Researcher: This site on a bacterial DUF6883 domain-containing protein mixes greasy side chains with lysines and arginines, so a binder has to cover nonpolar surface without stranding charges. Ours is a nanobody, numbered sequentially rather than by an antibody scheme.

The target is MKIPNANKAVIDSEKLHNYILSPVHPVGRFKAAFFKKLGYSTNNWKVLEQDLRNQILSQNVNEVKLTRYGRKFIIKGFLRGPPKKTVQIVTVWAIIKGENIPRFITAYPGE

The starting nanobody is EVQLVESGGGLVQAGGSLRLSCVASGIDSVLKNMAWYRQPPGNERDWVATIFRRKISYADSVKGRFTVSRDNAKNTLYLQMNSLEPEDTATYYCWDDGEDIWGQGTLVTVSS

Predicted complex (target, then binder):
């Protein structure tokens, strides 16, 4: 099954720029080092946003967890970066109770 | 539901050691990408250490004294703190990236 309303998903630009791709964030820098090998940096964060929308949200959901605030969706999917290198990543998305729009929570390398 | 519970804090003499535990409940992905932070009295939270898959990193102030480890069978992240100094006095928190949650914290007091 695919995540509901994938085409309306919200991906916070600050989360991509200041956390996921940030070389200085004390936790995010390890993610940034990983994504840099795929061709993503703070300079092209919009490319990562578009690739998450086009490549990850089109894949099947691996796990759905109920939370007190809604539903959490885990997509373990393949991402092809700008240098045409493909790796597996894990992405986490949430739909808040009373809403129907997925929101990006985080991403990290797959196994 | 998902929770992180820290324990193992207490009063210790300078030069002493403590081992903190962060027990994760409700998830098994918690132990992949986690961090320890601490909040000294009257100050903001400071980063202490990160575990990111198999990579572990430490703040300069704790390198060589603190060690992160994990026990996947117990869903527990550990922080072994050796050679404690009064400046290490703080409430210590664990944080999980995948769930974006914090534990309640455990107080460590290092007396001179």
């Amino acid at each position: 099954m695919k995540i509901p309303n994938a085409n309306k998903a919200v991906i916070d630009s600050e989360k991509l720029h200041n956390y996921i791709l940030s070389p200085v964030h004390p936790v995010g820098r390890f993610k940034a080092a990983f994504f840099k090998k795929l061709g993503y940096s703070t300079n092209n964060w919009k490319v990562l946003e578009q690739d998450l929308r086009n490549q990850i949200l089109s894949q099947n959901v691996n796990e759905v967890k109920l939370t007190r605030y809604g539903r959490k969706f885990i997509i373990k999917g393949f991402l092809r970066g700008p240098p045409k290198k493909t790796v597996q990543i894990v992405t986490v998305w949430a739909i808040i109770k009373g809403e129907n729009i997925p929101r990006f929570i985080t991403a990290y390398p797959g196994e | 539901e998902v929770q992180l519970v820290e324990s193992g804090g207490g009063l210790v003499q300078a030069g002493g050691s403590l081992r903190l535990s962060c027990v994760a409940s409700g998830i098994d992905s918690v132990l992949k990408n986690m961090a320890w932070y601490r909040q000294p009295p009257g100050n903001e939270r400071d980063w202490v250490a990160t575990i990111f898959r198999r990579k572990i990193s430490y703040a300069d102030s704790v390198k060589g004294r603190f060690t992160v480890s994990r026990d996947n069978a117990k869903n527990t992240l550990y922080l072994q703190m050796n050679s404690l100094e009064p400046e290490d006095t703080a409430t210590y928190y664990c944080w999980d990236d995948g769930e974006d949650i914090w534990g309640q914290g455990t107080l460590v007091t290092v007396s001179s």

Modeller: All structures and binding effects here are computed, not measured, and may be mistaken.

Researcher: Would you expect N33H, in CDR1, to help the binder engage the target?

Modeller: Yes, it should help greatly. Asn33 only grazes the target's Tyr108, whereas His33 hydrogen-bonds to the backbone of target Val27 and packs against Val27 and Lys31. The binder's Ala35 and Tyr37 also reach Val27, though its Phe52 leaves Lys31. A ring that is both flat and polar seems to suit this spot. This design becomes the parent sequence.

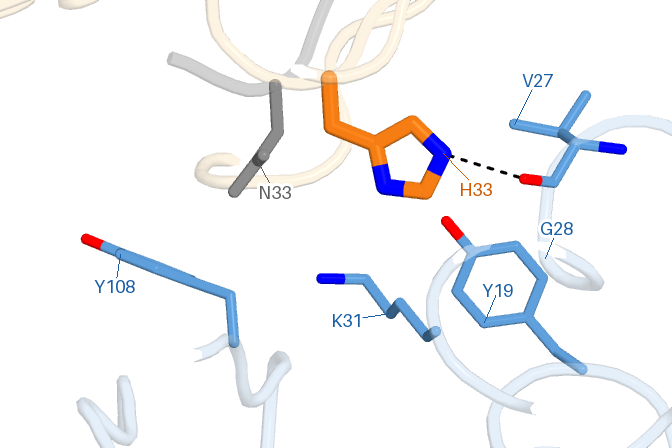
N33H near target Val27, Lys31 and Tyr108, with the old side chain gray, the new one orange and target residues blue. The close-ups each come from a single predicted structure, whose polar contacts are dashed; a bond that most other predictions lack is treated as absent in the text.

Researcher: Is the design with K32P, H33F, F52R and W95N a poorer binder than the parent sequence?

Modeller: Yes, it is predicted to be far poorer, and no reliable pose emerges. It replaces His33, Phe52 in CDR2, which rests on target Phe30 and Pro109, and Trp95 in CDR3, which covers target Tyr19 and Val27. Any of these losses could matter, as could the proline.

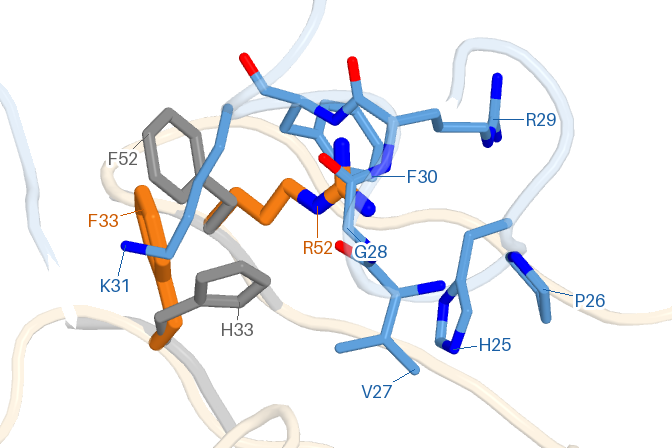
H33F and F52R laid onto the earlier pose, near target Val27, Phe30 and Lys31.

Researcher: Tell me whether G98S, in CDR3, affects binding.

Modeller: It seems to: predicted binding weakens. Gly98 skims the target's Val92, Ile105 and Thr106. Serine also brushes Lys72 and Tyr108 but grips nothing, so the contacts don't explain the decline. We keep glycine.

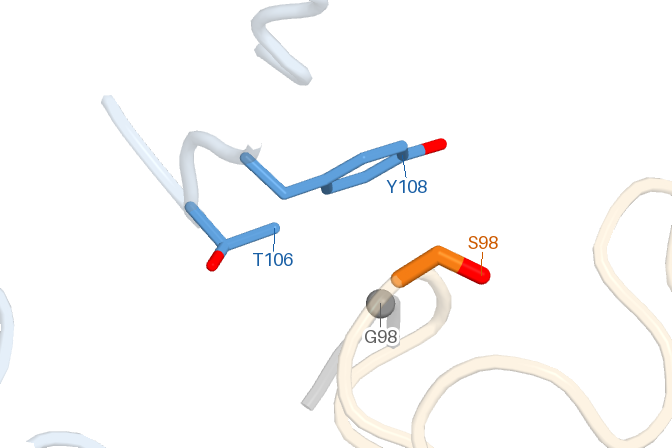
G98S beside target Thr106 and Tyr108.

Researcher: If we swap in H33A, does the binder hold on any differently?

Modeller: Yes, it is expected to lose much of its hold. A methyl group cannot make histidine's hydrogen bond and hardly reaches target Val27. The binder's Ala35 and Tyr37 lose Val27 too, suggesting that the ring helps seat its neighbours.

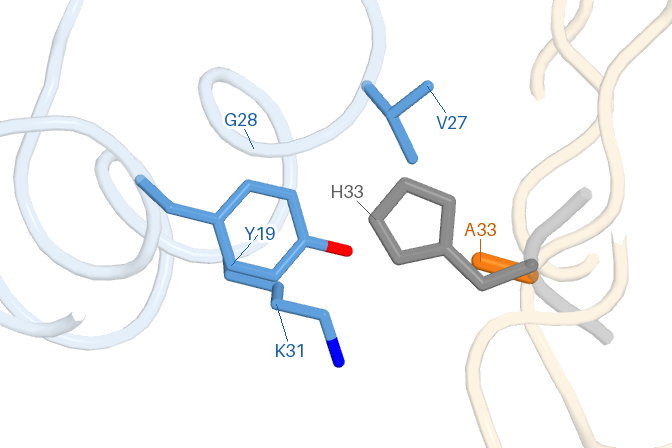
H33A near target Val27 and Lys31.

Researcher: What does F52K do to affinity?

Modeller: It lowers predicted affinity sharply, leaving no dependable model of the complex. Phe52 lies against the target's Phe30 and Pro109. Lysine probably fails to replace that ring packing, and it brings positive charge toward target Arg29 and Lys31.

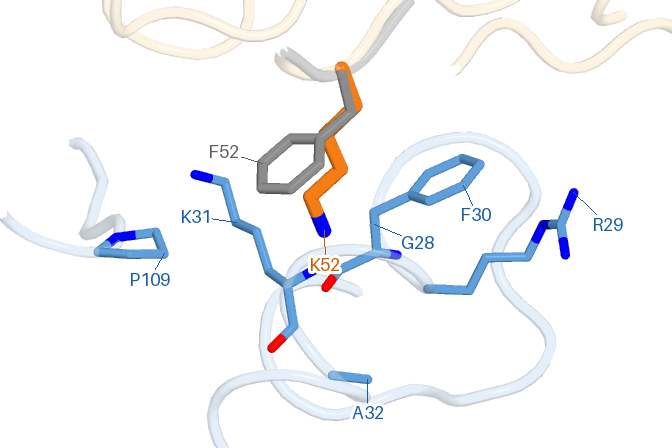
F52K laid onto the earlier pose, near target Phe30, Lys31 and Pro109.

Researcher: Would you expect R53K, W95F, D97M and G98L together to help?

Modeller: No, they should hinder engagement badly, and the binder's placement becomes uncertain. In the parent sequence, Arg53 pairs with target Glu111, while Asp97 pairs with target Lys31 and hydrogen-bonds to Tyr19 and Thr106. Methionine cannot reproduce that polar network, but with the ring at 95 shrinking and position 98 growing, blame can't be assigned.

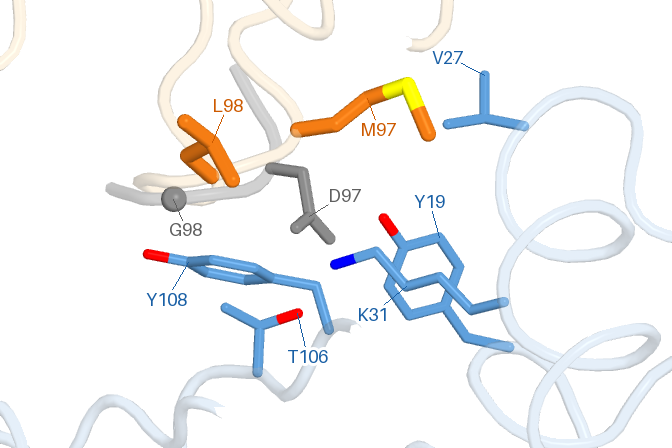
D97M and G98L near target Tyr19, Lys31 and Thr106.

Researcher: Is the D97S design a poorer binder than the parent sequence?

Modeller: No, it is predicted to be better. Asp97's salt bridge and hydrogen bonds give way to a backbone hydrogen bond with target Lys31. The binder's His33 moves from Val27 and Lys31 to Tyr108, its Phe52 regains Lys31, and its Glu99 picks up a salt bridge to Lys65. Burying a carboxylate has a cost that serine may avoid, but the contacts give no clear explanation. This is the new parent sequence.

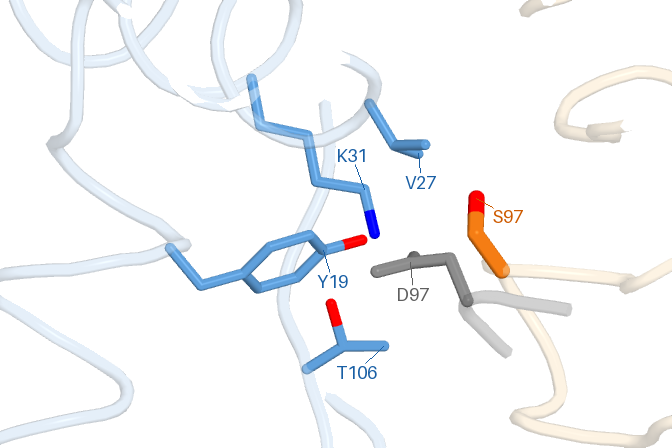
D97S near target Tyr19, Lys31 and Thr106.

Researcher: Tell me whether S57W, in CDR2, affects binding.

Modeller: It seems to: modelled binding weakens greatly. Ser57 hydrogen-bonds to the target's Arg29, and tryptophan trades that for packing on Phe30. A small polar group apparently serves better here than added nonpolar bulk.

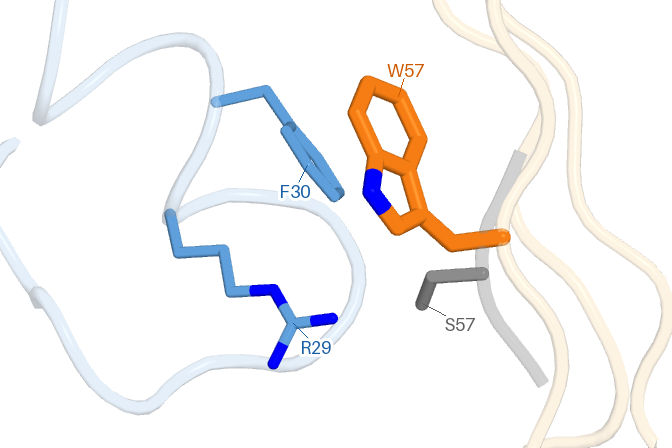
S57W beside target Arg29 and Phe30.

Researcher: If we swap in K32V, H33A, S97E and E99D, does the hold differ?

Modeller: Yes, the predicted hold is much weaker, and the binder sits differently. Glu97 engages target Tyr19, Lys31 and Thr106, but Val32 lacks Lys32's salt bridge to target Glu111, Ala33 has no steady partner, and the shorter Asp99 loses Glu99's bridges to target Lys65 and Lys72. H33A was damaging alone, so it is a plausible contributor.

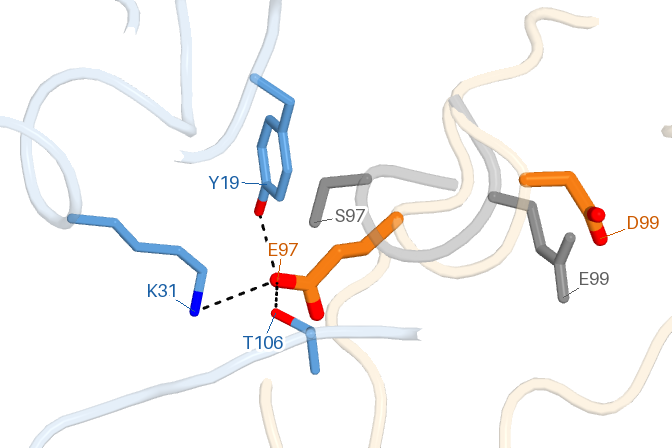
S97E and E99D, with the old binder laid onto the new pose, near target Tyr19, Lys31 and Thr106.

Researcher: What does G98W do to affinity?

Modeller: Computed affinity falls steeply, and no pose can be trusted. Gly98 sits lightly against the target's Val92, Thr106 and Tyr108. Since even serine was a setback, there may be little room, or the loop may prefer glycine's flexibility.

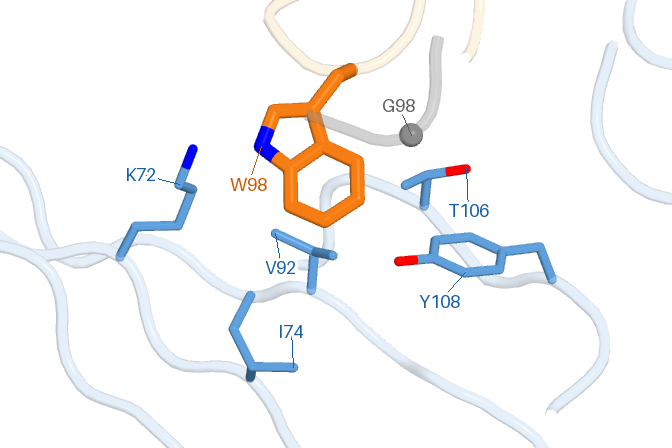
G98W near target Val92, Thr106 and Tyr108.

Researcher: Would you expect K32I, S97D, G98S and D100W together to help?

Modeller: Yes, they should help. Ile32 exchanges the salt bridge with target Glu111 for packing on Tyr108. Trp100 lies against target Lys15 and Tyr19, where Asp100 touched Ile105. Asp97 recovers its polar network and His33 returns to target Val27 and Lys31, though Glu99 loses Lys65. Ser98 still makes only glancing contact. Asp97 and Ser98 each fared worse in earlier comparisons, so the new nonpolar contacts may be responsible, but this design cannot separate them. All four changes enter the parent sequence.

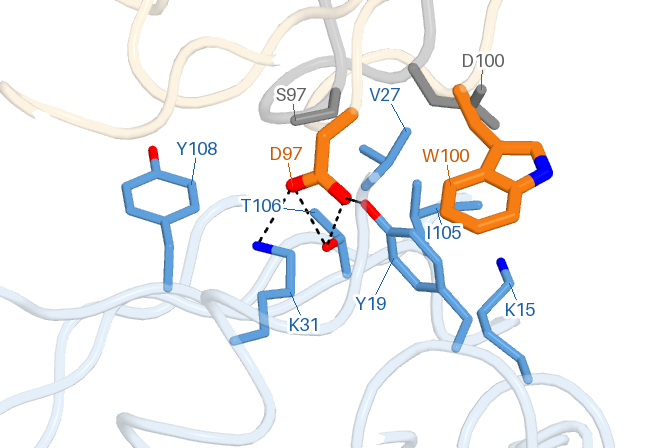
S97D and D100W near target Lys15, Tyr19, Lys31 and Thr106.

Researcher: Is the design with H33S, A35L, T50W and S98N a poorer binder?

Modeller: Yes, far poorer in the prediction, with no settled binding mode. The binder's His33, Ala35 and Thr50 all pack around target Val27, and Thr50 hydrogen-bonds to the backbone of target Pro26. Removing the histidine ring while enlarging the other two probably spoils that fit, and Asn98 may add crowding.

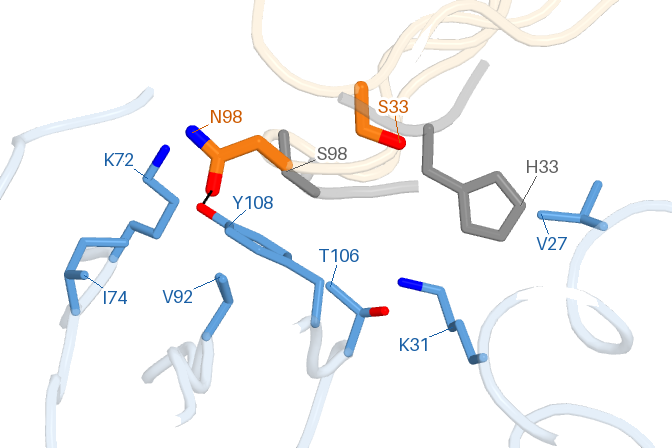
S98N and H33S near target Val27, Lys31, Thr106 and Tyr108.

Researcher: Tell me whether D28S, in CDR1, affects binding.

Modeller: It doesn't appear to in the prediction. Asp28 only brushes the target's Lys65, and serine brushes Glu63 and Lys65. The charge seems to contribute little at this edge. The parent sequence stays.

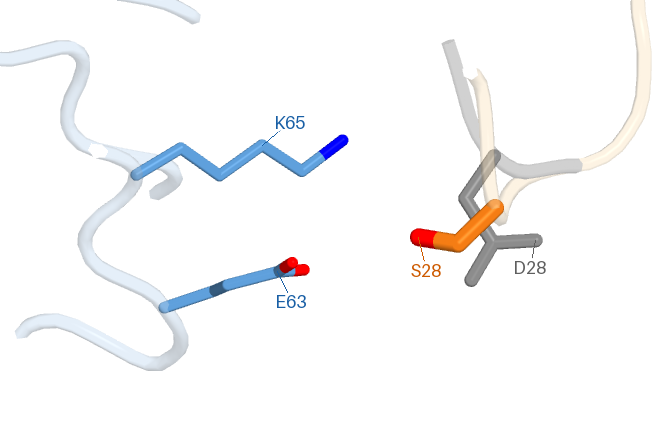
D28S near target Glu63 and Lys65.

Researcher: If we swap in W100D, does the binder hold on any differently?

Modeller: Yes, its modelled hold loosens. Aspartate forms a salt bridge with target Lys15, and the binder's Arg53 gains a hydrogen bond to the backbone of Pro109, but the packing on Lys15 and Tyr19 goes. This isolates a benefit of Trp100, whose broad ring seems worth more than an ion pair competing with water.

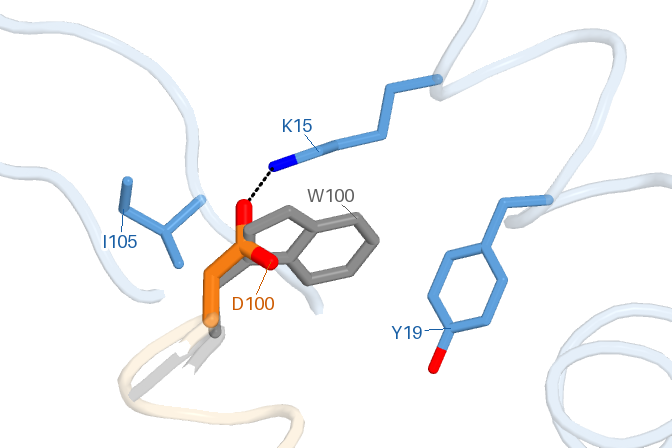
W100D near target Lys15, Tyr19 and Ile105.

Researcher: What do D28N, F52P, D97E and E99L do to affinity?

Modeller: They lower predicted affinity considerably. Glu97 keeps aspartate's partners, but Pro52 retains only target Phe30, losing Pro109, and Leu99 touches target Lys72 without a salt bridge. Asn28 has no lasting contact. The binder's Ile32 leaves Tyr108 and its His33 shifts there from Val27, while its N-terminus gains contacts with target Leu66 and Thr67. The central packing seems disturbed, though no single change can be blamed.

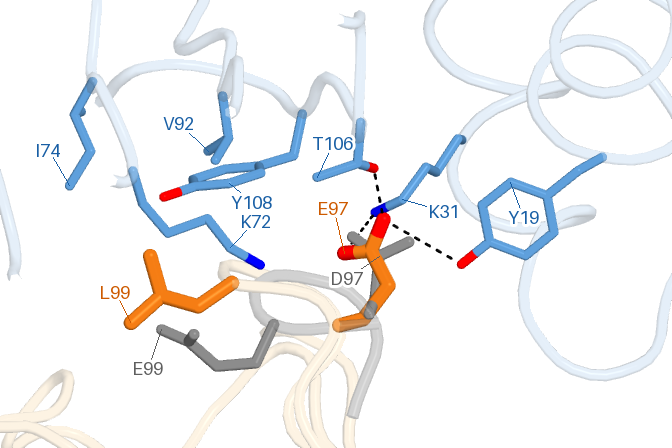
D97E and E99L near target Tyr19, Lys31, Lys72 and Thr106.

Researcher: Would you expect V30M, A35I, T50I and F52D to help?

Modeller: No, they should hinder engagement severely, and the complex has no convincing arrangement. Val30 only grazes target Tyr108, so the other changes look more suspect. Ile35 adds bulk by target Val27, Ile50 lacks the hydroxyl for bonding to target Pro26, and Asp52 puts charge where a ring met target Phe30 and Pro109.

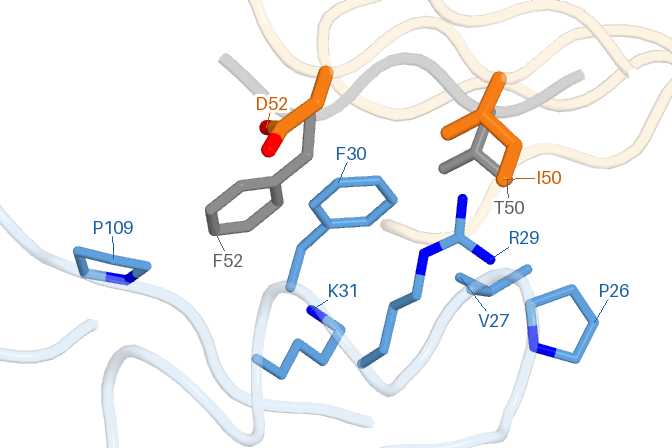
T50I and F52D near target Pro26, Val27, Phe30 and Pro109.

Researcher: Is the W95L design a poorer binder than the parent sequence?

Modeller: Yes, it is predicted to be much poorer. Trp95 spans the target's Tyr19 and Val27, while leucine scarcely reaches Val27. The binder's His33 loses its hydrogen bond to Lys31, and Asp97 and Glu99 lose packing on Thr106 and Lys72. A new contact between binder Glu1 and target Tyr69 doesn't compensate. The position seems to need a large ring as well as greasiness.

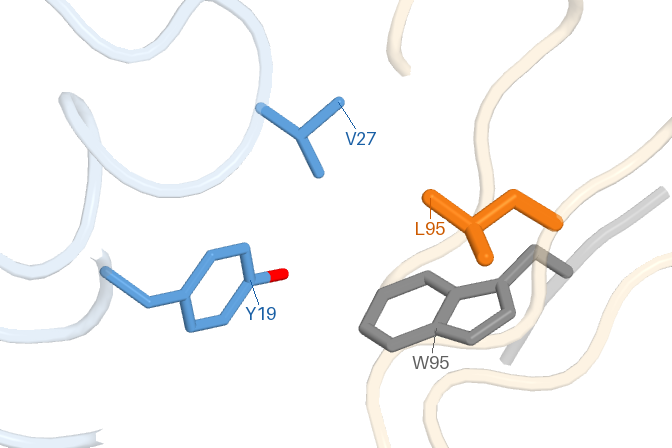
W95L beside target Tyr19 and Val27.

Researcher: Which design comes out best overall?

Modeller: The one carrying K32I, N33H, G98S and D100W, with Asp97 restored. It has a confidently modelled interface and is predicted to bind far better than the start.

Its sequence is EVQLVESGGGLVQAGGSLRLSCVASGIDSVLIHMAWYRQPPGNERDWVATIFRRKISYADSVKGRFTVSRDNAKNTLYLQMNSLEPEDTATYYCWDDSEWIWGQGTLVTVSS

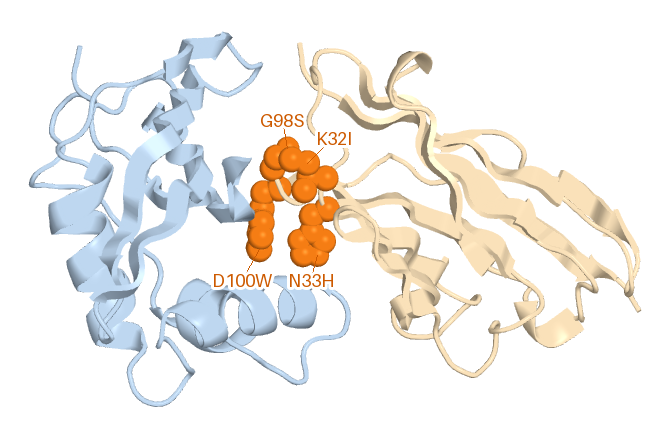
The final complex, with the target pale blue, the binder pale orange and side chains that differ from the start as orange spheres.

Researcher: What does this target want from a binder?

Modeller: The predictions favor rings over its nonpolar patches: binder His33 at target Val27 and Lys31, Phe52 at Phe30 and Pro109, Trp95 at Tyr19 and Val27, and Trp100 at Lys15 and Tyr19. They also favor a small hydrogen-bonding residue at binder position 57, facing target Arg29. The binder's Ala35 and Thr50 around target Val27, Ile32 on Tyr108 and Glu99 paired with Lys72 support the interface, though none is tested alone.

Binder position 97 accepts aspartate or serine, with serine ahead in the direct comparison, and position 28 tolerates losing its charge. Position 98 should stay small, and glycine beats serine when that is the only change. The predictions argue against shrinking the rings or replacing them with charges, adding bulk at 57 or 98, and assuming that a salt bridge makes up for lost packing.